# Reading a nanobody interface on a PadR family regulator

A histidine sits on a loop just past the end of a helix, its ring able both to pack against neighbours and to form hydrogen bonds. It belongs to the target, a PadR family transcriptional regulator from Flavobacterium, of which this sequence may be a single domain.

Target sequence: MKPEEIISWIFLALGISSKNEAVGYERISQIADGINHAIPTHKEIQFSINWLISKNLVSKNDKKYSLSENGKILFSKSEIKSQILLSLWKELEHEIKLLNSDIA

The binder was a nanobody of 114 residues.

Starting sequence: QVQLVESGGGLVQAEGSLRLSCLVSGDTSNIVYMGWYRQAPGKQREFVARIFMGVYLDYADSVRGRFTISKDNSKKTLYLQMGSLQPEDTAVYYCRLGSYGSYWGQGTQVTVSS

Modelled complex:
């Protein structure tokens, strides 16, 4: 998988699972596995979370993660376009590619 | 301990309709998705439709617009409404519930004649 596809996968898992409260690594892994039928590696989750924090899309508190205000805005914008799971994942990947391109 | 029992399969003519049911029993507190898969003779099992985290729907491209997944929490039942059936839809249909592990039903046969 390309980096942006991995990051969007983990962002999707976190956005879905953290709507009511911040969640830990195990919950993110469980939801990500449900999305893609593959358990993400520790490296994939850690890389994605670190990138998302660096873009102010994810917040960390006491080993738990949730979307930041900017992350919620991005996620909700994409959710309005589609609540079909795979379409939502592709929309988030598109948004992440735009952010990554702006850095390069 | 989760048990899944499919029903509603059978023989139907092309362009016809069927509704599959999956009765769910046991502890589902950790279930992430509920869905339907199918396996045609000589083919690998393939994804059909799912409800993810009780909210998000997902469909295989081959069934989009023809099939509708739904659930009734009071009856603990997952449904697949299949419309505009074609011979290519002939398969054993399986109910699946997923978490870290997954649970499968025994399957129900759907046969679509021309």
């Amino acid at each position: 998988m390309k980096p942006e596809e991995i990051i969007s996968w983990i962002f999707l898992a976190l956005g879905i699972s953290s709507k009511n409260e911040a969640v830990g690594y195990e919950r993110i892994s469980q939801i990500a596995d449900g999305i893609n039928h593959a358990i993400p590696t520790h490296k994939e989750i850690q890389f994605s979370i670190n990138w998302l924090i660096s873009k102010n899309l994810v917040s960390k508190n006491d080993k738990k993660y949730s979307l930041s205000e900017n992350g919620k805005i991005l996620f909700s914008k994409s959710e309005i376009k589609s609540q079909i799971l795979l379409s939502l994942w592709k929309e988030l990947e598109h948004e992440i590619k735009l952010l990554n391109s702006d850095i390069a | 301990q989760v048990q899944l029992v499919e029903s509603g399969g059978g023989l139907v003519q092309a362009e016809g309709s069927l509704r599959l049911s999956c009765l769910v029993s046991g502890d589902t507190s950790n279930i992430v998705y509920m869905g339907w898969y199918r396996q045609a003779p000589g083919k690998q099992r393939e994804f059909v439709a799912r409800i993810f985290m009780g909210v998000y729907l997902d469909y295989a491209d081959s069934v989009r617009g023809r099939f509708t997944i739904s659930k009734d929490n009071s009856k603990k039942t997952l449904y697949l409404q299949m419309g505009s059936l074609q011979p290519e839809d002939t398969a054993v249909y399986y109910c699946r519930l997923g978490s870290y592990g997954s649970y499968w039903g025994q399957g129900t046969q759907v046969t679509v004649s021309s």

All structures and effects here were computed, by comparing predicted interfaces, and none was measured. Numbering runs sequentially along each chain rather than following an antibody scheme. Each trial altered the current lead, initially the starting design, which had no reliable predicted pose.

## Trial 1: Positions 33 and 52

Predicted binding worsened with tyrosine 33 to phenylalanine in CDR1 and phenylalanine 52 to histidine in CDR2. The first removed a hydroxyl and the second made a ring more polar. Neither design docked convincingly, so contacts could not explain the difference, and the starting design stayed.

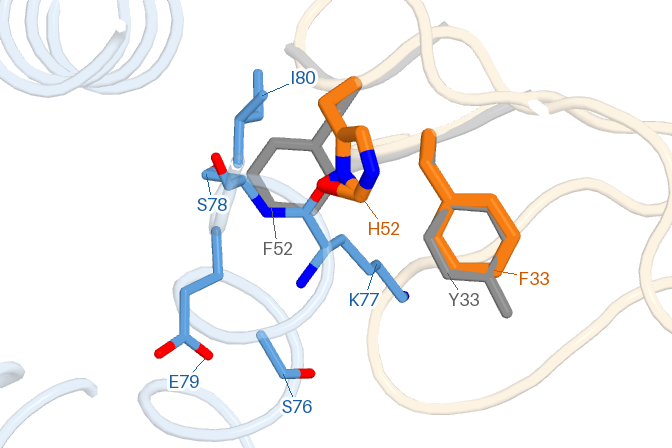
Tyrosine 33 to phenylalanine and phenylalanine 52 to histidine, with the old binder laid onto the new pose near target Ser76 to Ile80 (old side chains gray, new orange, target blue). Each close-up shows one of several predicted models, with close polar atoms joined by dashes; the discussion ignores those that don't recur across predictions.

## Trial 2: Positions 98 and 99

For modelled binding, glycine 98 to histidine with serine 99 to arginine, both in CDR3, was beneficial. A credible pose appeared, in which His98 brushed target Asp33 and Gly34, and Arg99 made a backbone hydrogen bond to target Gln30. The pair may have helped seat the loop against this helix, and both were carried forward.

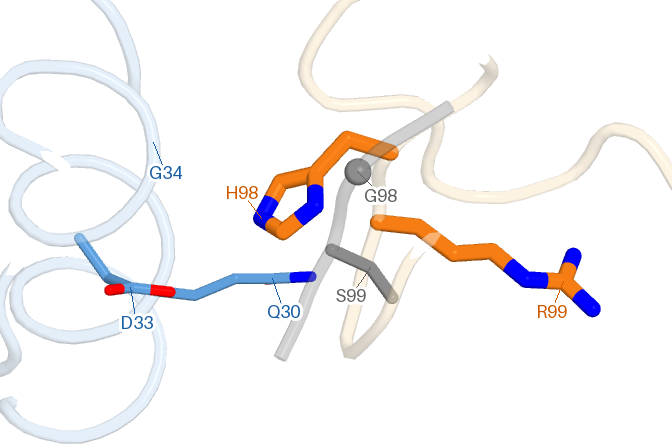
Glycine 98 to histidine and serine 99 to arginine, beside target Gln30, Asp33 and Gly34.

## Trial 3: Positions 54 and 59

The computed effect of glycine 54 to glutamate and tyrosine 59 to asparagine, both in CDR2, was a large improvement. Neither position touched the target consistently before or after, so direct contacts did not account for it. An effect on loop shape was possible. This variant became the current lead.

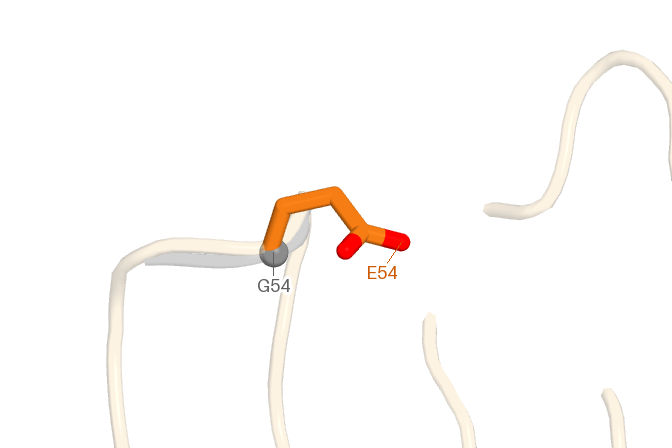
Glycine 54 to glutamate, with no target residue close enough to draw.

## Trial 4: Positions 30 and 58

Against the current lead, asparagine 30 to glutamine in CDR1 with aspartate 58 to leucine in CDR2 likely lost heavily on binding. Binder Asn30 had grazed target Gln30, while its replacement made a backbone hydrogen bond to target Arg27. Asp58 had hydrogen bonded to the backbone of target Leu85 and Leu86. Leucine packed against both and against target Ile35, but its side chain cannot hydrogen bond.

Elsewhere, binder Tyr33 lost its hold on target His37, which met binder Phe47 and Arg50 instead. The new contacts apparently did not repay the lost ones, and the pair was dropped.

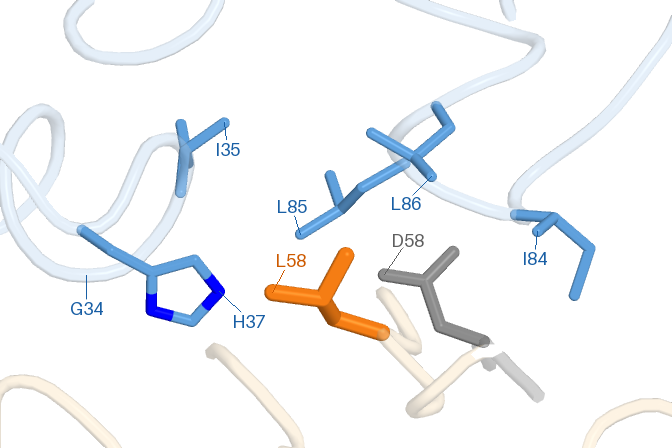
Aspartate 58 to leucine, with target Ile35, Leu85 and Leu86 among the residues drawn.

## Trial 5: Positions 33 and 52

With tyrosine 33 to leucine and phenylalanine 52 to glycine, predicted affinity seemed far lower than the current lead's. Tyr33 had packed on target Gly34 and His37 and hydrogen bonded to the latter. Phe52 had covered a hydrophobic patch of target Ile16, Ile31, Gly34, Ile35 and Leu85. Glycine has no side chain, so target Gly34 plausibly let both rings lie close to the helix. Without them no dependable pose remained, and the variant was discarded.

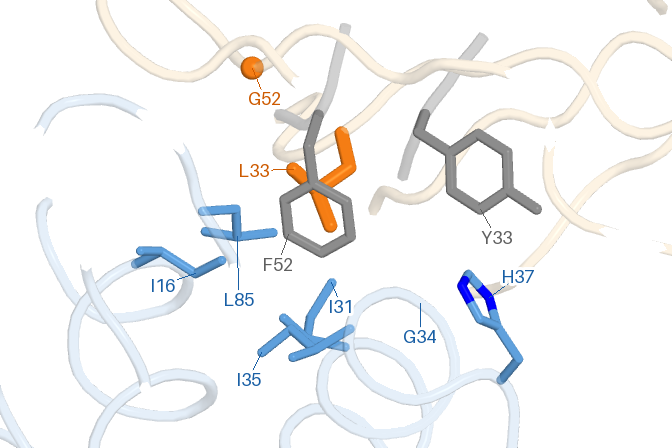
Tyrosine 33 to leucine and phenylalanine 52 to glycine, by target Ile16, Ile31, Gly34, Ile35, His37 and Leu85.

## Trial 6: Positions 33 and 56

When it came to tyrosine 33 to histidine with tyrosine 56 to leucine in CDR2, modelled binding got much worse. Tyr56 had rested on target Ile16, Leu85 and Leu88 and hydrogen bonded to target Glu79. Leucine lacks its flat face, while histidine may have been too short to reproduce Tyr33's bond to target His37. The pose became uncertain, and neither substitution was kept.

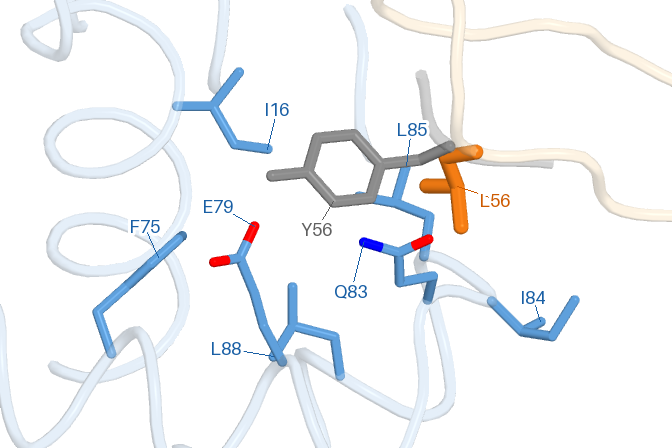
Tyrosine 56 to leucine, laid onto the earlier pose near target Ile16, Glu79, Leu85 and Leu88.

## Trial 7: Positions 52 and 58

Predicted binding worsened sharply with phenylalanine 52 to tyrosine and aspartate 58 to tyrosine. The model could no longer place the binder reliably. An added hydroxyl may have been awkward in Phe52's hydrophobic patch, or a bulky ring may have suited the backbone of target Leu85 and Leu86 poorly. The current lead stood.

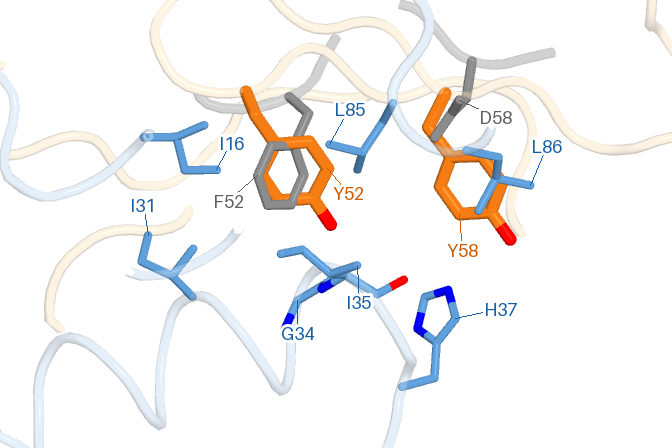
Phenylalanine 52 and aspartate 58, each to tyrosine, near target Ile16, Ile31, Ile35, Leu85 and Leu86.

## Trial 8: Positions 34 and 55

For computed binding, methionine 34 to leucine in CDR1 with valine 55 to glycine in CDR2 was beneficial. Neither position contacted the target steadily in either design, but other residues shifted. Binder Glu54 gained a salt bridge with target Arg27, His98 packed on target His37, and Tyr100 hydrogen bonded to target Glu26. Meanwhile binder Phe52 and Met53 lost packing on target Ile31, and Met53 also left target Ile16. The benefit was probably indirect, through the way the loops settled. Both substitutions joined the current lead.

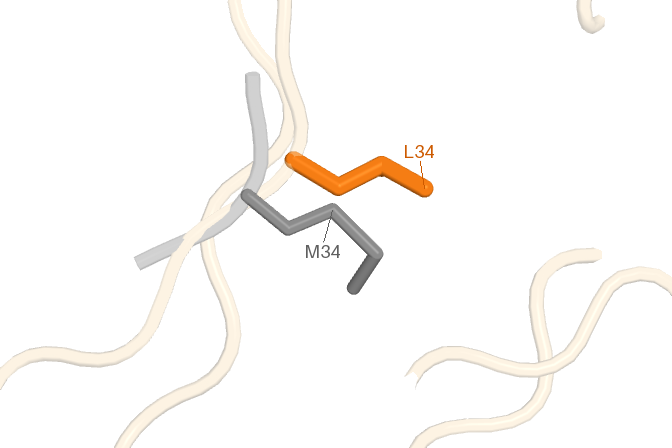
Methionine 34 to leucine, with no target residue near enough to show.

## Trial 9: Positions 33 and 58

The predicted effect of tyrosine 33 to phenylalanine and aspartate 58 to serine was a large reduction in binding. Phenylalanine lacked the hydroxyl to bond with target His37, and serine was shorter than the aspartate that had reached the backbone of target Leu85 and Leu86. No trustworthy pose emerged, which suggested that at least one of these polar anchors mattered. The pair was set aside.

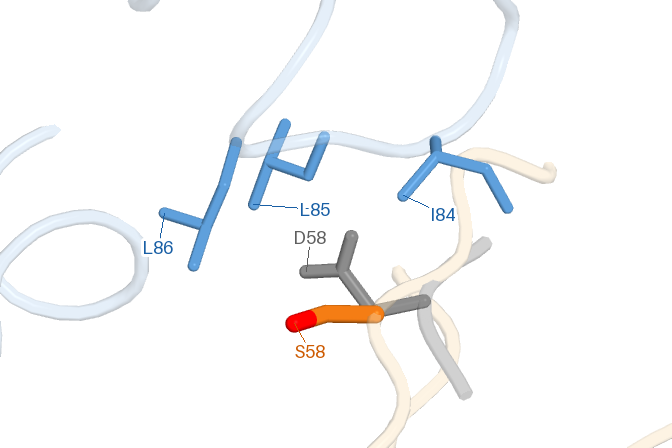
Aspartate 58 to serine, beside target Ile84, Leu85 and Leu86.

## Trial 10: Position 100

Against the current lead, tyrosine 100 to serine in CDR3 likely lost on binding in the model. Tyr100 had packed on target Glu26, Ser29, Gln30, Asp33 and Ile39 and hydrogen bonded to the first two. Serine made no steady contact, and binder Arg96 and His98 also slipped off target His37. This lone substitution suggested that a hydroxyl was of little use without the ring's reach and surface. Tyr100 stayed.

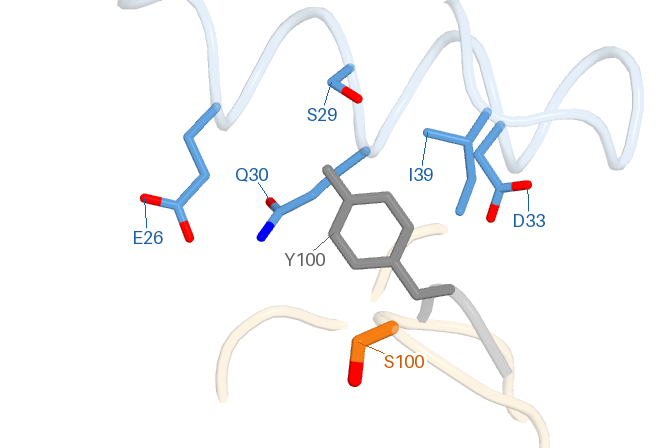
Tyrosine 100 to serine, with target Glu26, Ser29, Gln30, Asp33 and Ile39.

## Trial 11: Positions 52 and 58

With phenylalanine 52 to asparagine and aspartate 58 to tyrosine, computed affinity seemed far below the current lead's. No firm pose was found. A small polar amide was probably poor cover for target Ile16, Ile35 and Leu85, but Tyr58 had also been present in trial 7 and could have explained both results. Neither was retained.

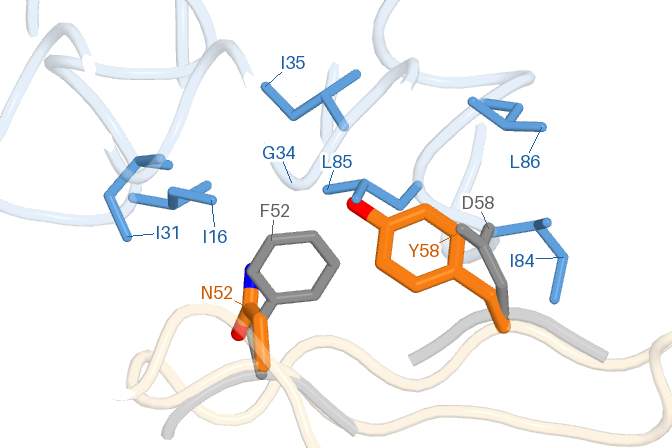
Phenylalanine 52 to asparagine and aspartate 58 to tyrosine, laid onto the earlier pose by target Ile16, Ile35, Leu85 and Leu86.

## Trial 12: Positions 98 and 100

As for histidine 98 to glutamine with tyrosine 100 to serine, predicted binding got much worse. His98 had hydrogen bonded to target Asp33 and packed on target His37, whereas glutamine only skimmed Asp33. Ser100 again made no steady contact, and binder Arg96 left His37. The drop exceeded that for Ser100 alone, implying that the histidine made its own contribution. The current lead was unchanged.

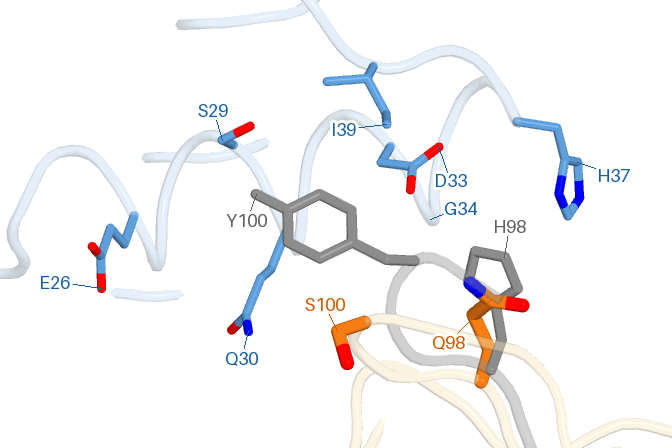
Histidine 98 to glutamine and tyrosine 100 to serine, near target Ser29, Gln30, Asp33, His37 and Ile39.

## Trial 13: Positions 58 and 100

Modelled binding worsened greatly with aspartate 58 to asparagine and tyrosine 100 to serine. Asn58 still packed on target Leu86 but lost the backbone hydrogen bonds, and Ser100 stayed out of contact. Binder Arg50 replaced Tyr33 in bonding to target His37, and Tyr56 came off target Leu85.

This too was worse than Ser100 alone. Asparagine is close to aspartate in shape, so the charged carboxylate, a strong acceptor for backbone NH groups, was probably what counted. The variant was dropped.

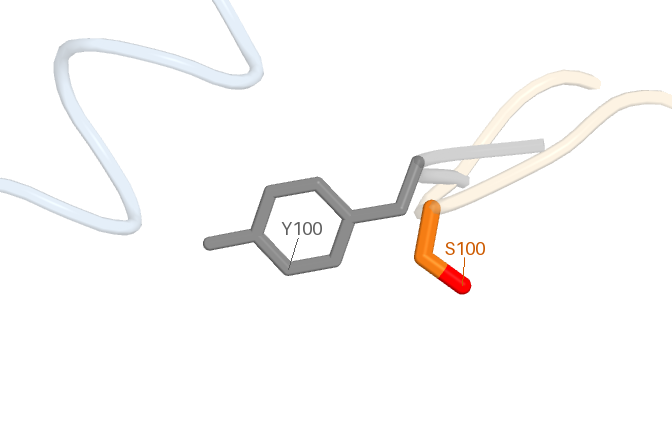
Tyrosine 100 to serine, with the old binder laid onto the new pose and no target residue close enough to draw.

## Trial 14: Position 56

For predicted binding, tyrosine 56 to phenylalanine was beneficial. It gave up hydrogen bonds to target Lys19 and Glu79 and packing on Glu79 and Leu88, but kept the ring against target Ile16, Phe75 and Leu85. Binder Phe52 regained target Ile31, and framework Asp61 reached target Ile84, although packing on target Ile35 and binder Leu57's backbone bond to Leu85 were lost.

The ring apparently mattered more than the hydroxyl, whose bonds may not have repaid the cost of shedding water. Phe56 entered the current lead.

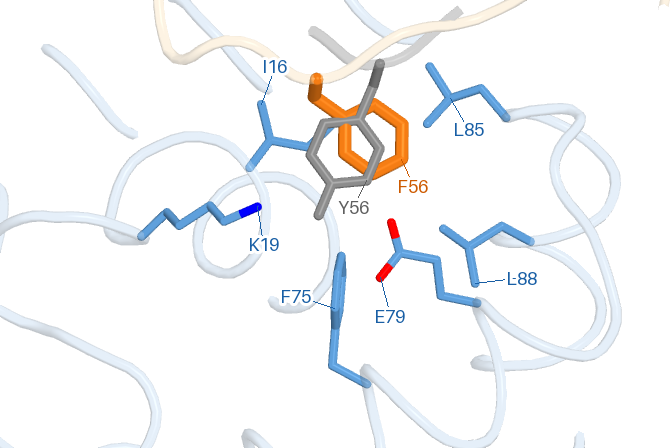
Tyrosine 56 to phenylalanine, among target Ile16, Lys19, Phe75, Glu79, Leu85 and Leu88.

## Trial 15: Positions 30 and 54

The computed effect of asparagine 30 to aspartate and glutamate 54 to aspartate was a steep reduction in binding. Binder position 30 remained at the fringe, by target Gln30. Asp54 kept the salt bridge with target Arg27 but packed on target Ile16 instead of Ser17, and binder Phe56 lost target Phe75. The shorter acid may have tugged CDR2 out of place, though these modest shifts did not fully explain the drop. Both substitutions were discarded.

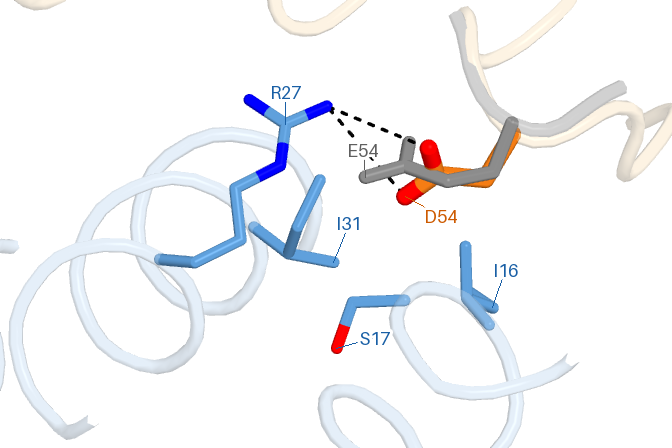
Glutamate 54 to aspartate, near target Ile16, Ser17, Arg27 and Ile31.

## Trial 16: Positions 56 and 100

Against the current lead, phenylalanine 56 to serine with tyrosine 100 to leucine likely lost by a wide margin on modelled binding. Serine was presumably too small to cover target Ile16, Phe75 and Leu85, while leucine could not supply Tyr100's hydrogen bond to target Ser29. The binder had no convincing pose, and both original rings stayed.

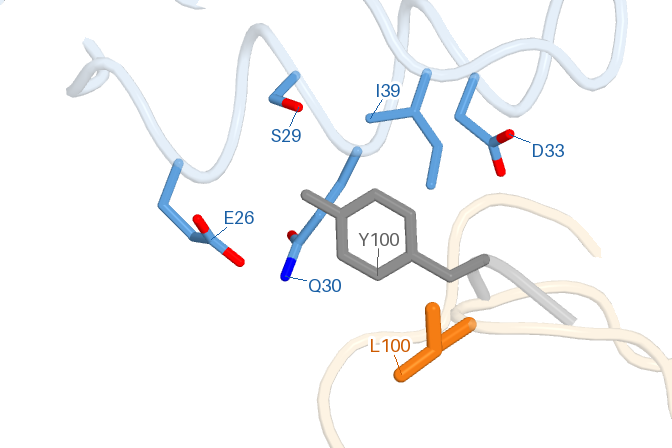
Tyrosine 100 to leucine, laid onto the earlier pose beside target Glu26, Ser29, Gln30, Asp33 and Ile39.

## Trial 17: Position 54

With glutamate 54 to tryptophan, predicted affinity seemed far lower than the current lead's. Glu54 had packed on target Ser17 and paired with target Arg27. Tryptophan removed the charge and added bulk, either of which could explain why no reliable pose survived. Glu54 was kept.

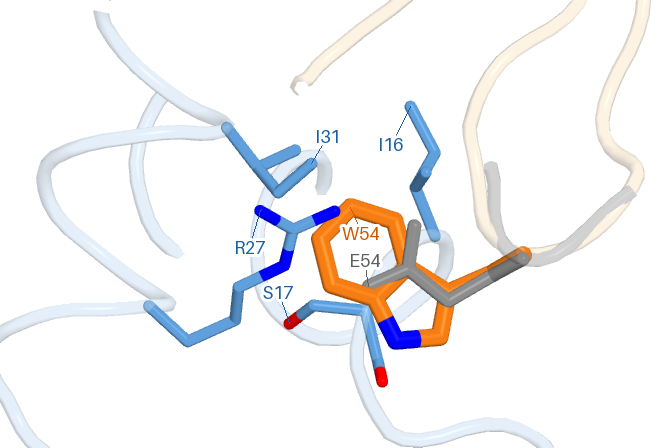
Glutamate 54 to tryptophan, laid onto the earlier pose near target Ile16, Ser17, Arg27 and Ile31.

## What the target asks of a binder

The best design came from trial 14. It carried Leu34, Glu54, Gly55, Phe56, Asn59, His98 and Arg99, had a confident modelled interface, and was predicted to bind far better than the start.

Final sequence: QVQLVESGGGLVQAEGSLRLSCLVSGDTSNIVYLGWYRQAPGKQREFVARIFMEGFLDNADSVRGRFTISKDNSKKTLYLQMGSLQPEDTAVYYCRLHRYGSYWGQGTQVTVSS

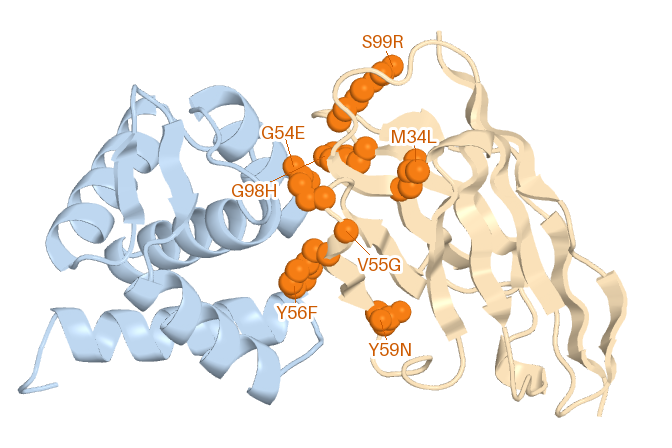
The final complex, with the target pale blue, the binder pale orange and side chains that differ from the start as orange spheres.

The predictions favored phenylalanines at binder positions 52 and 56, covering the hydrophobic surface formed by target Ile16, Ile31, Phe75 and Leu85. Around target His37 they favored binder Tyr33 and His98, rings that both packed and hydrogen bonded, supported by Arg96. Binder Tyr100 suited the stretch of target Ser29, Gln30, Asp33 and Ile39.

The preferred polar anchors were binder Asp58 at the backbone of target Leu85 and Glu54 opposite target Arg27. Binder Arg50, never varied, bonded to the backbone of target Gly34 and Ile35. Substitutions with no direct contact also helped, so loop shape probably deserves attention.

The predictions argued against swapping the contacting rings for small or aliphatic side chains, removing the charge at position 58, or putting a bulky neutral residue at 54. The evidence was clearest at positions 54, 56 and 100, which were varied singly. Positions 33 and 52 changed only in pairs, so their individual preferences remain less certain.